Q: What surface does this nanobody cover on its target, a YlxR family protein from Actinomycetaceae?

The target is: MVRTCVGCSRRALRADLIRVVVSKDGVCTVDPTSAQPGRGAWIHPDPTCIETARKRRAFQRALSCEDDIDAHMWDQLGQVASSRAHSALVE

The starting nanobody is: QWQLVESGGGLVQAGGSLRLSCTASGFTISNDANGWYRQTAGNEREWVAFISSGRLIWYADSVKGRFTISRDNAKNTVYLQMNSLKPEDTAVYYCATLGPRGDTVPVYWGQGTPVTVSS

Modelled complex:
């Protein structure tokens, strides 16, 4: 199954992407296991994709998140990216 | 026109150090996010270290504690200090930066600088 990365707009296998979900209150949070209910968007575990999404407000556009996404969410994305991107290539 | 120029690569023995430099022209580094990627033959380019416009710094787990990214705004230059190098760090290293807001080309890449770590 494939999804489109909201950072780079390229298609990738869902297993290669990080899911972000939106609550009914409009709060966007990282869903690292892809198990949380609700609407989701997908992004590469790659700082360039993450930073592009931040600058261009990609999650706000895709999920209707509140205007100011918490800095904690961006930190979480970076932490997942640090552990997945290189480890996946090595493994 | 936007340009990134990498330098500082070369051949080094395992346990050694190298410092890579990436100088930007056509934009101010502190206004954008910058990072280092690397690529080995037959593999996808992987990210290594990244510094955001807001000074957040990320490292891939494989290089944490050994590599340090920094920025010198006066020289419009981003650095990658690579210490305790291992043979698996052998790759072509690329500098990357996000383009300005509204640009249809979101990421600019340098030409790459090869790094070889011999055992």
């Amino acid at each position: 199954m494939v999804r489109t990365c909201v950072g780079c707009s390229r298609r990738a296998l869902r297993a290669d992407l990080i899911r972000v979900v939106v609550s009914k209150d409009g709060v966007c949070t990282v869903d690292p296991t892809s198990a949380q209910p609700g609407r989701g968007a997908w992004i590469h575990p790659d700082p360039t994709c993450i930073e592009t999404a931040r600058k261009r407000r990609a999650f706000q556009r895709a999920l209707s998140c509140e205007d100011d996404i918490d800095a904690h969410m961006w930190d979480q994305l970076g932490q997942v990216a640090s552990s997945r991107a290189h480890s996946a290539l090595v493994e | 026109q936007w340009q990134l120029v990498e330098s500082g690569g070369g051949l080094v023995q395992a346990g050694g150090s190298l410092r890579l430099s990436c100088t930007a022209s056509g934009f101010t580094i502190s206004n954008d996010a910058n990072g280092w990627y690397r690529q080995t033959a037959g593999n996808e380019r992987e990210w290594v270290a990244f510094i955001s416009s807001g000074r957040l710094i990320w490292y891939a787990d494989s290089v944490k504690g050994r590599f340090t990214i920094s920025r010198d705004n006066a020289k419009n230059t981003v650095y990658l200090q690579m210490n305790s190098l291992k043979p698996e760090d052998t790759a072509v290293y690329y500098c990357a930066t996000l383009g300005p807001r509204g640009d249809t080309v979101p990421v600019y890449w340098g030409q790459g600088t090869p790094v070889t770590v011999s055992s």

A: It covers a mostly helical face, from target Pro45 to Arg56 and from Gly78 to His86. The binder's CDR loops meet the charged Glu51, Arg54, Lys55 and Arg56, while its aromatic Tyr37, Trp47, Phe50 and Trp58 gather around target Asp46 and Pro47. Numbering is sequential along each chain, not an antibody scheme. All structures and effects here come from computation rather than experiment.

Q: What does Phe50Ile do in the binder's CDR2?

A: Phe50 rests against target Pro47 and Glu51. The mutant is predicted to bind far worse than the parent sequence, meaning the best design so far, and cannot be placed reliably on the target. A branched side chain probably cannot replace the flat ring against the proline.

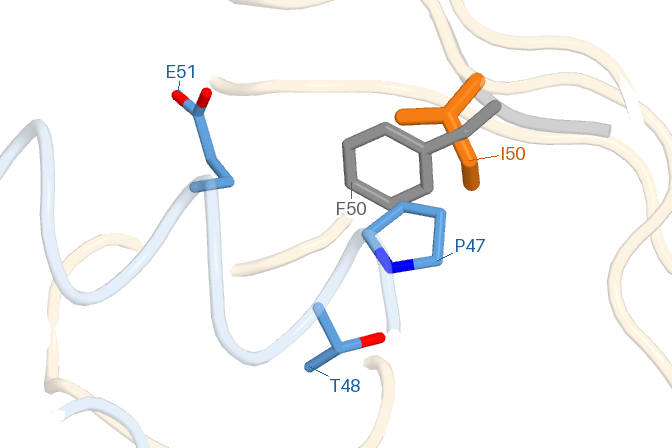
Phe50Ile is shown with target Pro47, Thr48 and Glu51, with the old side chain gray, the new one orange and target residues blue. These views use one predicted model apiece and draw its polar contacts as dashes; a bond that most other predictions lack is treated as absent in the text.

Q: And Gly54Tyr, in the same loop?

A: Gly54 only grazes target Arg54. Predicted binding is weaker, and the binding mode becomes uncertain. A rigid, bulky ring may be hard to accommodate here.

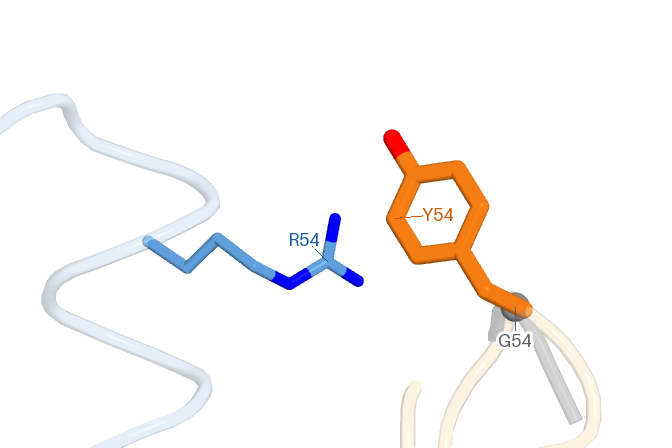
Gly54Tyr is laid onto the parent's pose beside target Arg54.

Q: What about Gly54Glu?

A: Starting from the same faint contact with target Arg54, this mutant is predicted to bind better and becomes the parent sequence. Glu54 lies along Arg54 and forms a salt bridge with it, the likely source of the gain. Elsewhere, binder Arg101 and Val105 gain contacts with target Lys55 and Thr52 respectively, while binder Glu46 loses its hydrogen bond to His86.

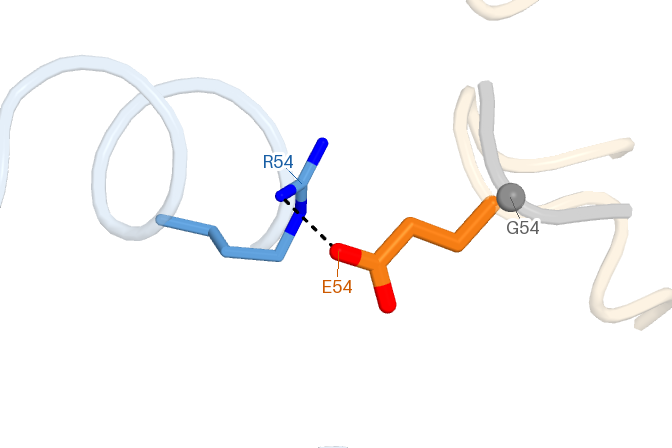
Gly54Glu is shown with target Arg54.

Q: How does Val107Gln in CDR3 fare?

A: Val107 touches target Thr48. Predicted binding is about the same, so the mutation is not kept. Gln107 finds no lasting partner, the nanobody shifts, and its Tyr37 loses hold of target Asp46 and Thr48. New contacts may compensate: the backbones of binder Gly102 and Asp103 hydrogen-bond to target Thr52, and binder Thr104 meets Cys8.

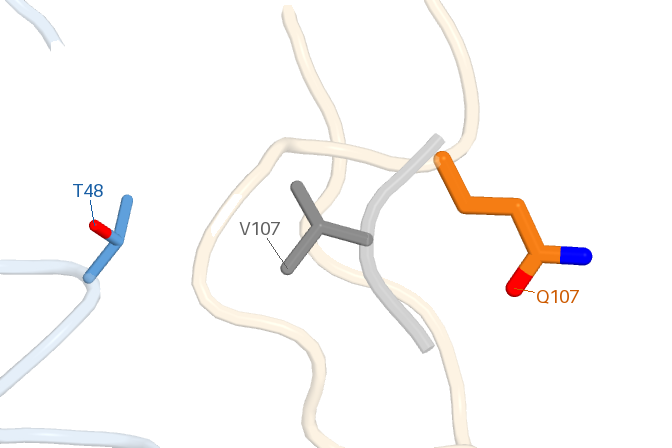
Val107Gln is shown with target Thr48.

Q: What does Phe50Ile do with Glu54 present?

A: Phe50 still sits against target Pro47 and Glu51, and the mutant is again predicted to bind far worse, with no dependable placement. The added salt bridge apparently cannot make up for the ring.

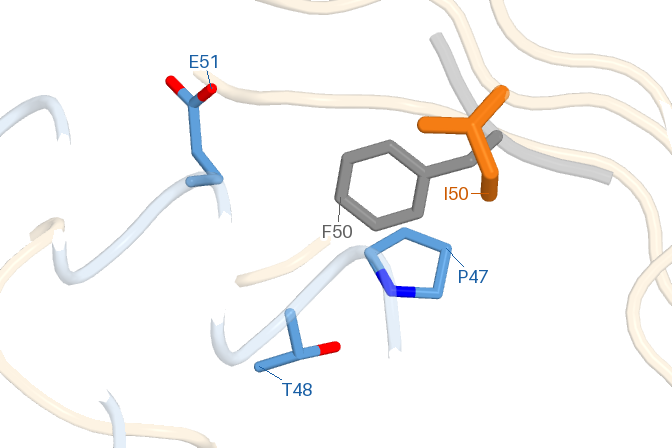
Phe50Ile is shown with target Pro47, Thr48 and Glu51.

Q: And Asp103Ser in CDR3?

A: Asp103 makes only marginal contact with target Arg56 in this parent. Predicted binding is far weaker, and no trustworthy complex emerges. That contact does not explain so large a loss, though the negative charge may suit this basic patch or help shape the loop.

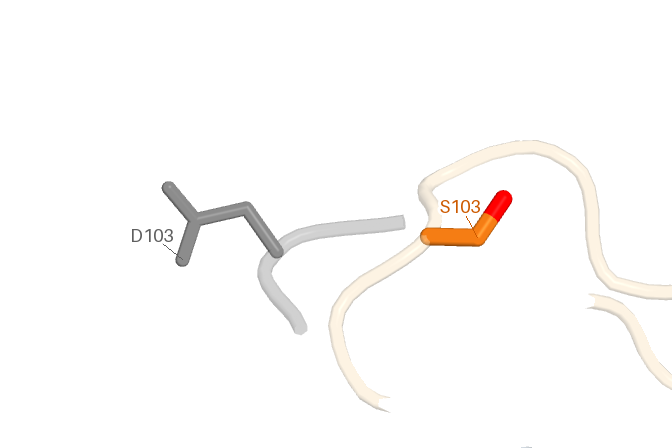
Asp103Ser is laid onto the parent's pose.

Q: What happens with Ser52Gly and Val105Thr together?

A: Ser52 in CDR2 just brushes target Glu51, while Val105 in CDR3 nestles against Thr52, Lys55 and Arg56. The pair is predicted to bind worse. Gly52 still brushes Glu51, but Thr105 has no stable contact, the nanobody shifts, and its Gly99 and Arg101 let go of target Lys55. A more polar residue at 105 or a looser CDR2 could be responsible.

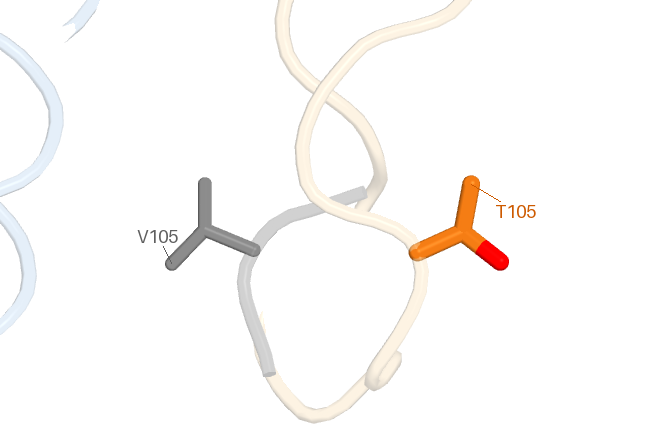
Val105Thr is shown with the parent binder laid onto the mutant's pose.

Q: And Leu98Tyr with Asp103Glu, both in CDR3?

A: Leu98 leans on target Thr48 and Glu51, and Asp103 skims Arg56. Predicted binding is far weaker, with the complex too uncertain to read. Tyrosine may crowd the helix, or glutamate may disturb the loop, but the two cannot be separated.

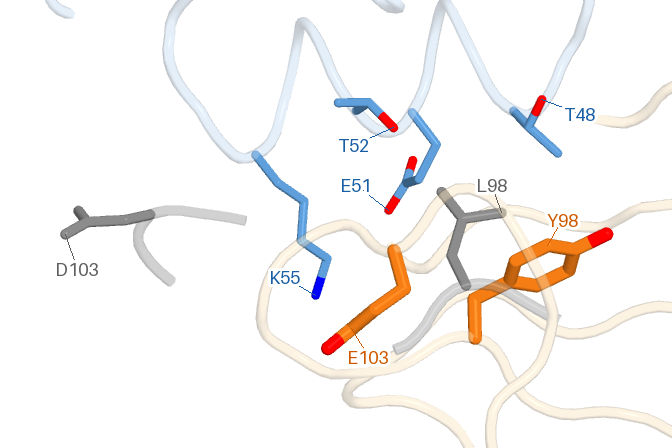
Leu98Tyr and Asp103Glu are shown with target Thr48, Glu51, Thr52 and Lys55.

Q: What about Asp32Glu in CDR1?

A: Asp32 forms a salt bridge with target Lys55. The mutant is predicted to bind far better and becomes the parent sequence. Glu32 keeps the bridge, while binder Tyr37 gains packing against target Thr48 and binder Phe50 loses contact with Glu51. The extra methylene may let the charges pair more comfortably, although the contacts alone do not account for the size of the gain.

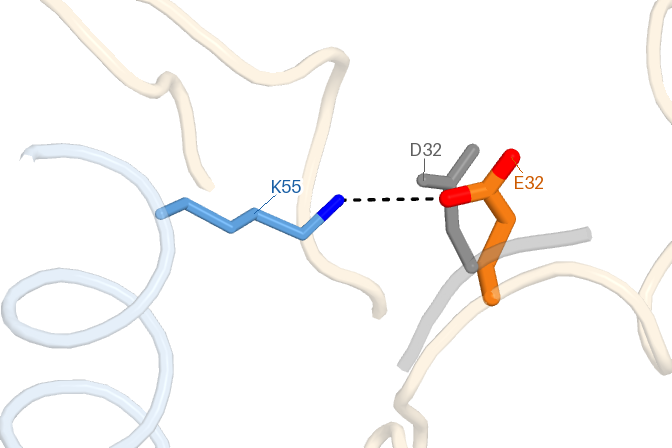
Asp32Glu is shown with target Lys55.

Q: How do Ser52Arg and Ser53Pro fare together in CDR2?

A: Ser52 hardly reaches target Glu51, whereas Ser53 hydrogen-bonds to Glu51 through both backbone and side chain, and also to Arg54. Predicted binding is far weaker. Arg52 forms a salt bridge with Glu51 but sits close to the equally positive Arg54, and Pro53 holds no contact. Binder Phe50 regains Glu51, but Tyr37 loses contacts with target Thr48, and Leu56 with target Asp75. Proline has neither a hydroxyl nor a backbone NH, so lost hydrogen bonds and charge repulsion may both contribute.

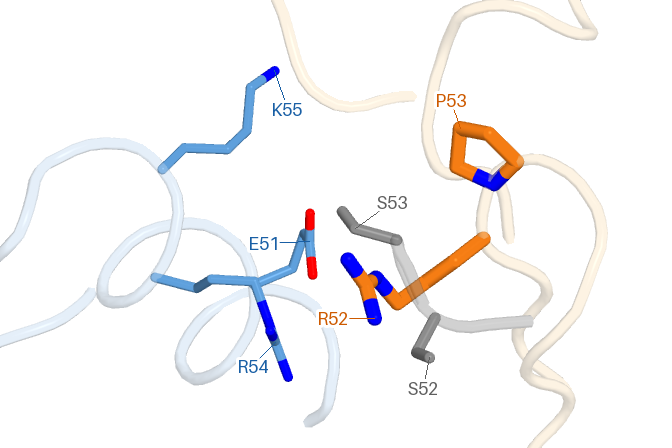
Ser52Arg and Ser53Pro are shown with target Glu51, Arg54 and Lys55.

Q: And Ser53Glu alone?

A: This replaces the same serine, bonded to target Glu51 and Arg54, and the mutant is predicted to bind worse. Glu53 keeps the backbone bond and forms salt bridges with Arg54 and Lys55, but brings its negative charge close to Glu51. That repulsion plausibly outweighs the new bridges.

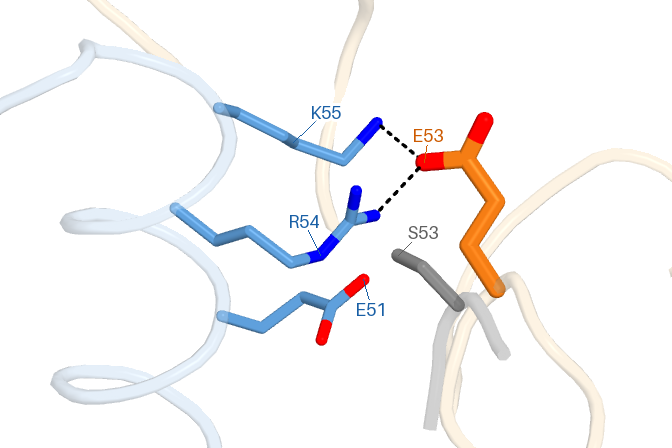
Ser53Glu is shown with target Glu51, Arg54 and Lys55.

Q: What does Glu32Ala do?

A: Glu32 pairs with target Lys55, and without it predicted binding is weaker. Ala32 has no steady partner, binder Leu98 also loses Lys55, and binder Tyr37 loses its packing against Thr48, though Phe50 regains target Glu51. This suggests the salt bridge is useful, and Glu32 stays.

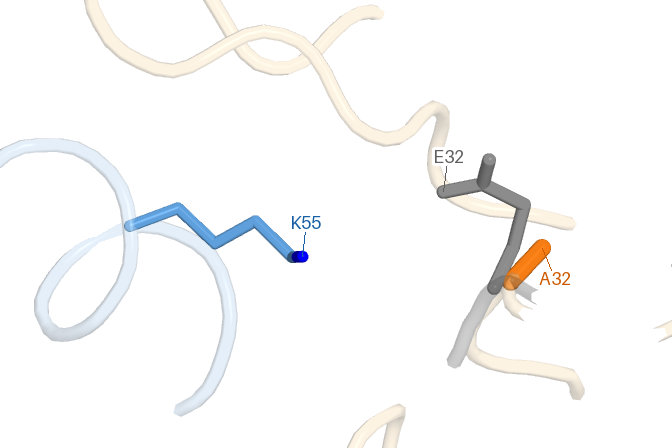
Glu32Ala is shown with target Lys55.

Q: What about Leu56Met with Leu98Val?

A: Leu56 in CDR2 touches target Asp75, and Leu98 lies against Thr48, Glu51, Thr52 and Lys55. Predicted binding is stronger, so both mutations join the parent sequence. Met56 still touches Asp75. Val98 keeps the leucine's partners except Thr52 and adds a backbone hydrogen bond to Lys55. Binder Gly102 now bonds to Lys55 backbone to backbone, while binder Ser53 and Val105 settle against Arg54 and Arg56 respectively. The smaller valine may let CDR3 sit closer, but neither mutation can be credited alone.

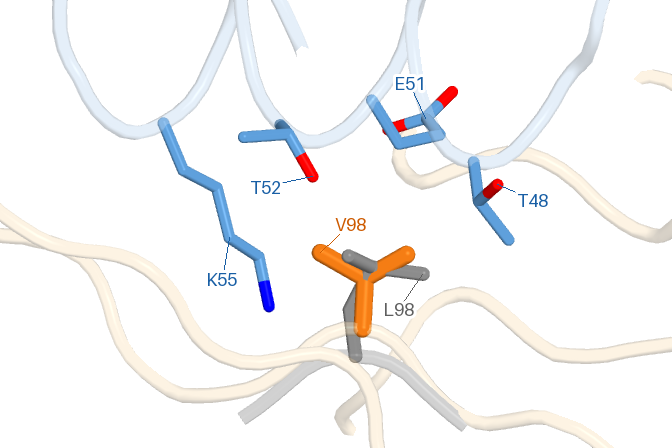
Leu98Val is shown with target Thr48, Glu51, Thr52 and Lys55.

Q: And Gly99Asn in CDR3?

A: The backbone of Gly99 hydrogen-bonds to target Lys55. This mutant is predicted to bind worse. Asn99 keeps that bond and binder Ser53 gains one to Arg54, but Lys55 loses its hydrogen bonds with binder Val98 and Gly102 and its contact with Arg101. Glycine probably allows the turn that wraps the loop around the lysine.

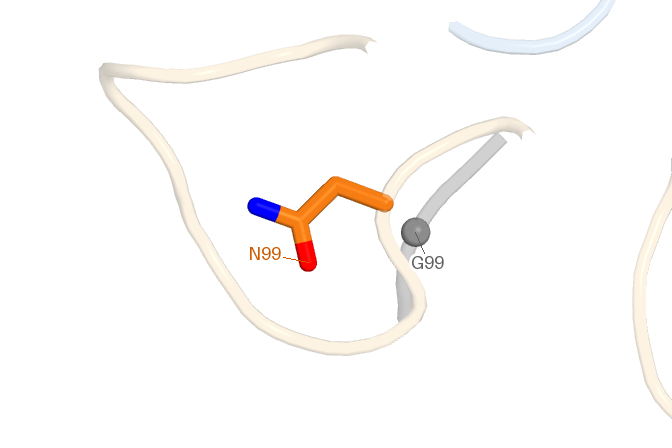
Gly99Asn is shown in close-up.

Q: How does Arg101Glu, in the same loop, fare?

A: Arg101 rests against target Lys55. Predicted binding is essentially unchanged, and the parent sequence stays. Glu101 touches Lys55 without forming a salt bridge, which suggests that charge matters little at this position.

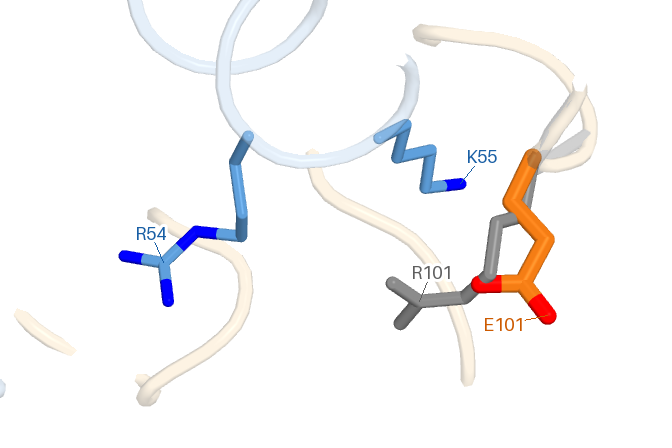
Arg101Glu is shown with target Arg54 and Lys55.

Q: What about Ala33Gly in CDR1?

A: Ala33 touches target Glu51. The mutant is predicted to bind about as well as the parent and is not carried forward. Gly33 makes a backbone hydrogen bond to Glu51. Among other changes, binder Phe50 and Met56 gain contacts with target Glu51 and Trp74, while binder Gly102 loses its bond to Lys55 and binder Asp103 its salt bridge to Arg61. Gains and losses seem to cancel.

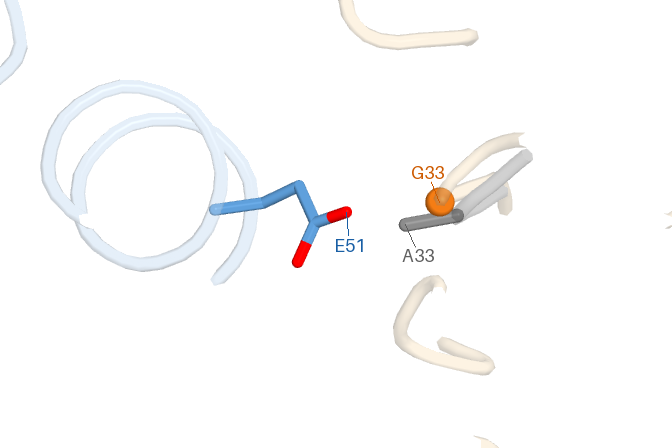
Ala33Gly is shown with target Glu51.

Q: And Phe50Pro with Gly99Ser?

A: Phe50 now covers target Pro47 and Thr48, and the Gly99 backbone bonds to Lys55. Predicted binding is far weaker, with no credible arrangement on the target. Either mutation could contribute, since both the ring and the glycine appear costly to replace singly.

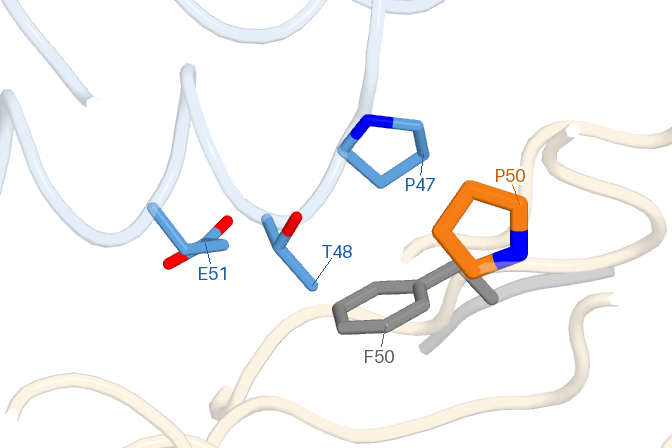
Phe50Pro is laid onto the parent's pose with target Pro47, Thr48 and Glu51.

Q: Which design is best overall?

A: It is the one carrying Asp32Glu, Gly54Glu, Leu56Met and Leu98Val. It is predicted to bind far better than the starting nanobody, and its interface is modelled with confidence.

Its sequence is: QWQLVESGGGLVQAGGSLRLSCTASGFTISNEANGWYRQTAGNEREWVAFISSERMIWYADSVKGRFTISRDNAKNTVYLQMNSLKPEDTAVYYCATVGPRGDTVPVYWGQGTPVTVSS

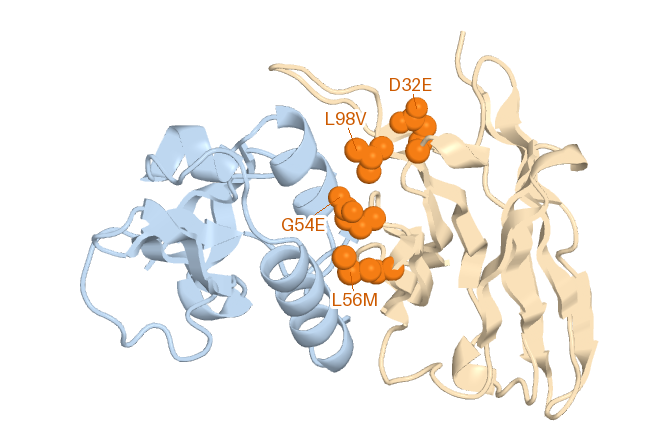
The whole final complex is shown with the target pale blue, the binder pale orange and side chains that differ from the start as orange spheres.

Q: So what does this target want from a binder?

A: The predictions favor glutamates at binder positions 32 and 54, paired with target Lys55 and Arg54. They favor keeping the ring of Phe50 over target Pro47, alongside binder Tyr37, Trp47 and Trp58, whose roles rest on modelled contacts alone. A small, neutral hydrogen-bond donor, Ser53, suits target Glu51. In CDR3, the favored loop wraps target Lys55 using Val98 and Gly99, and retains the acidic Asp103 and nonpolar Val105. The evidence for both valines, as for Met56, comes only from double mutants.

Binder positions 33, 101 and 107 each tolerate the one substitution tried. The predictions argue against removing the ring at 50 or the acid at 32 or 103, against tyrosine at 54, and against enlarging Gly99. They also suggest avoiding a charge that lands beside a like charge: target Glu51 and Arg54 lie so close together that a salt bridge to one can bring repulsion from the other.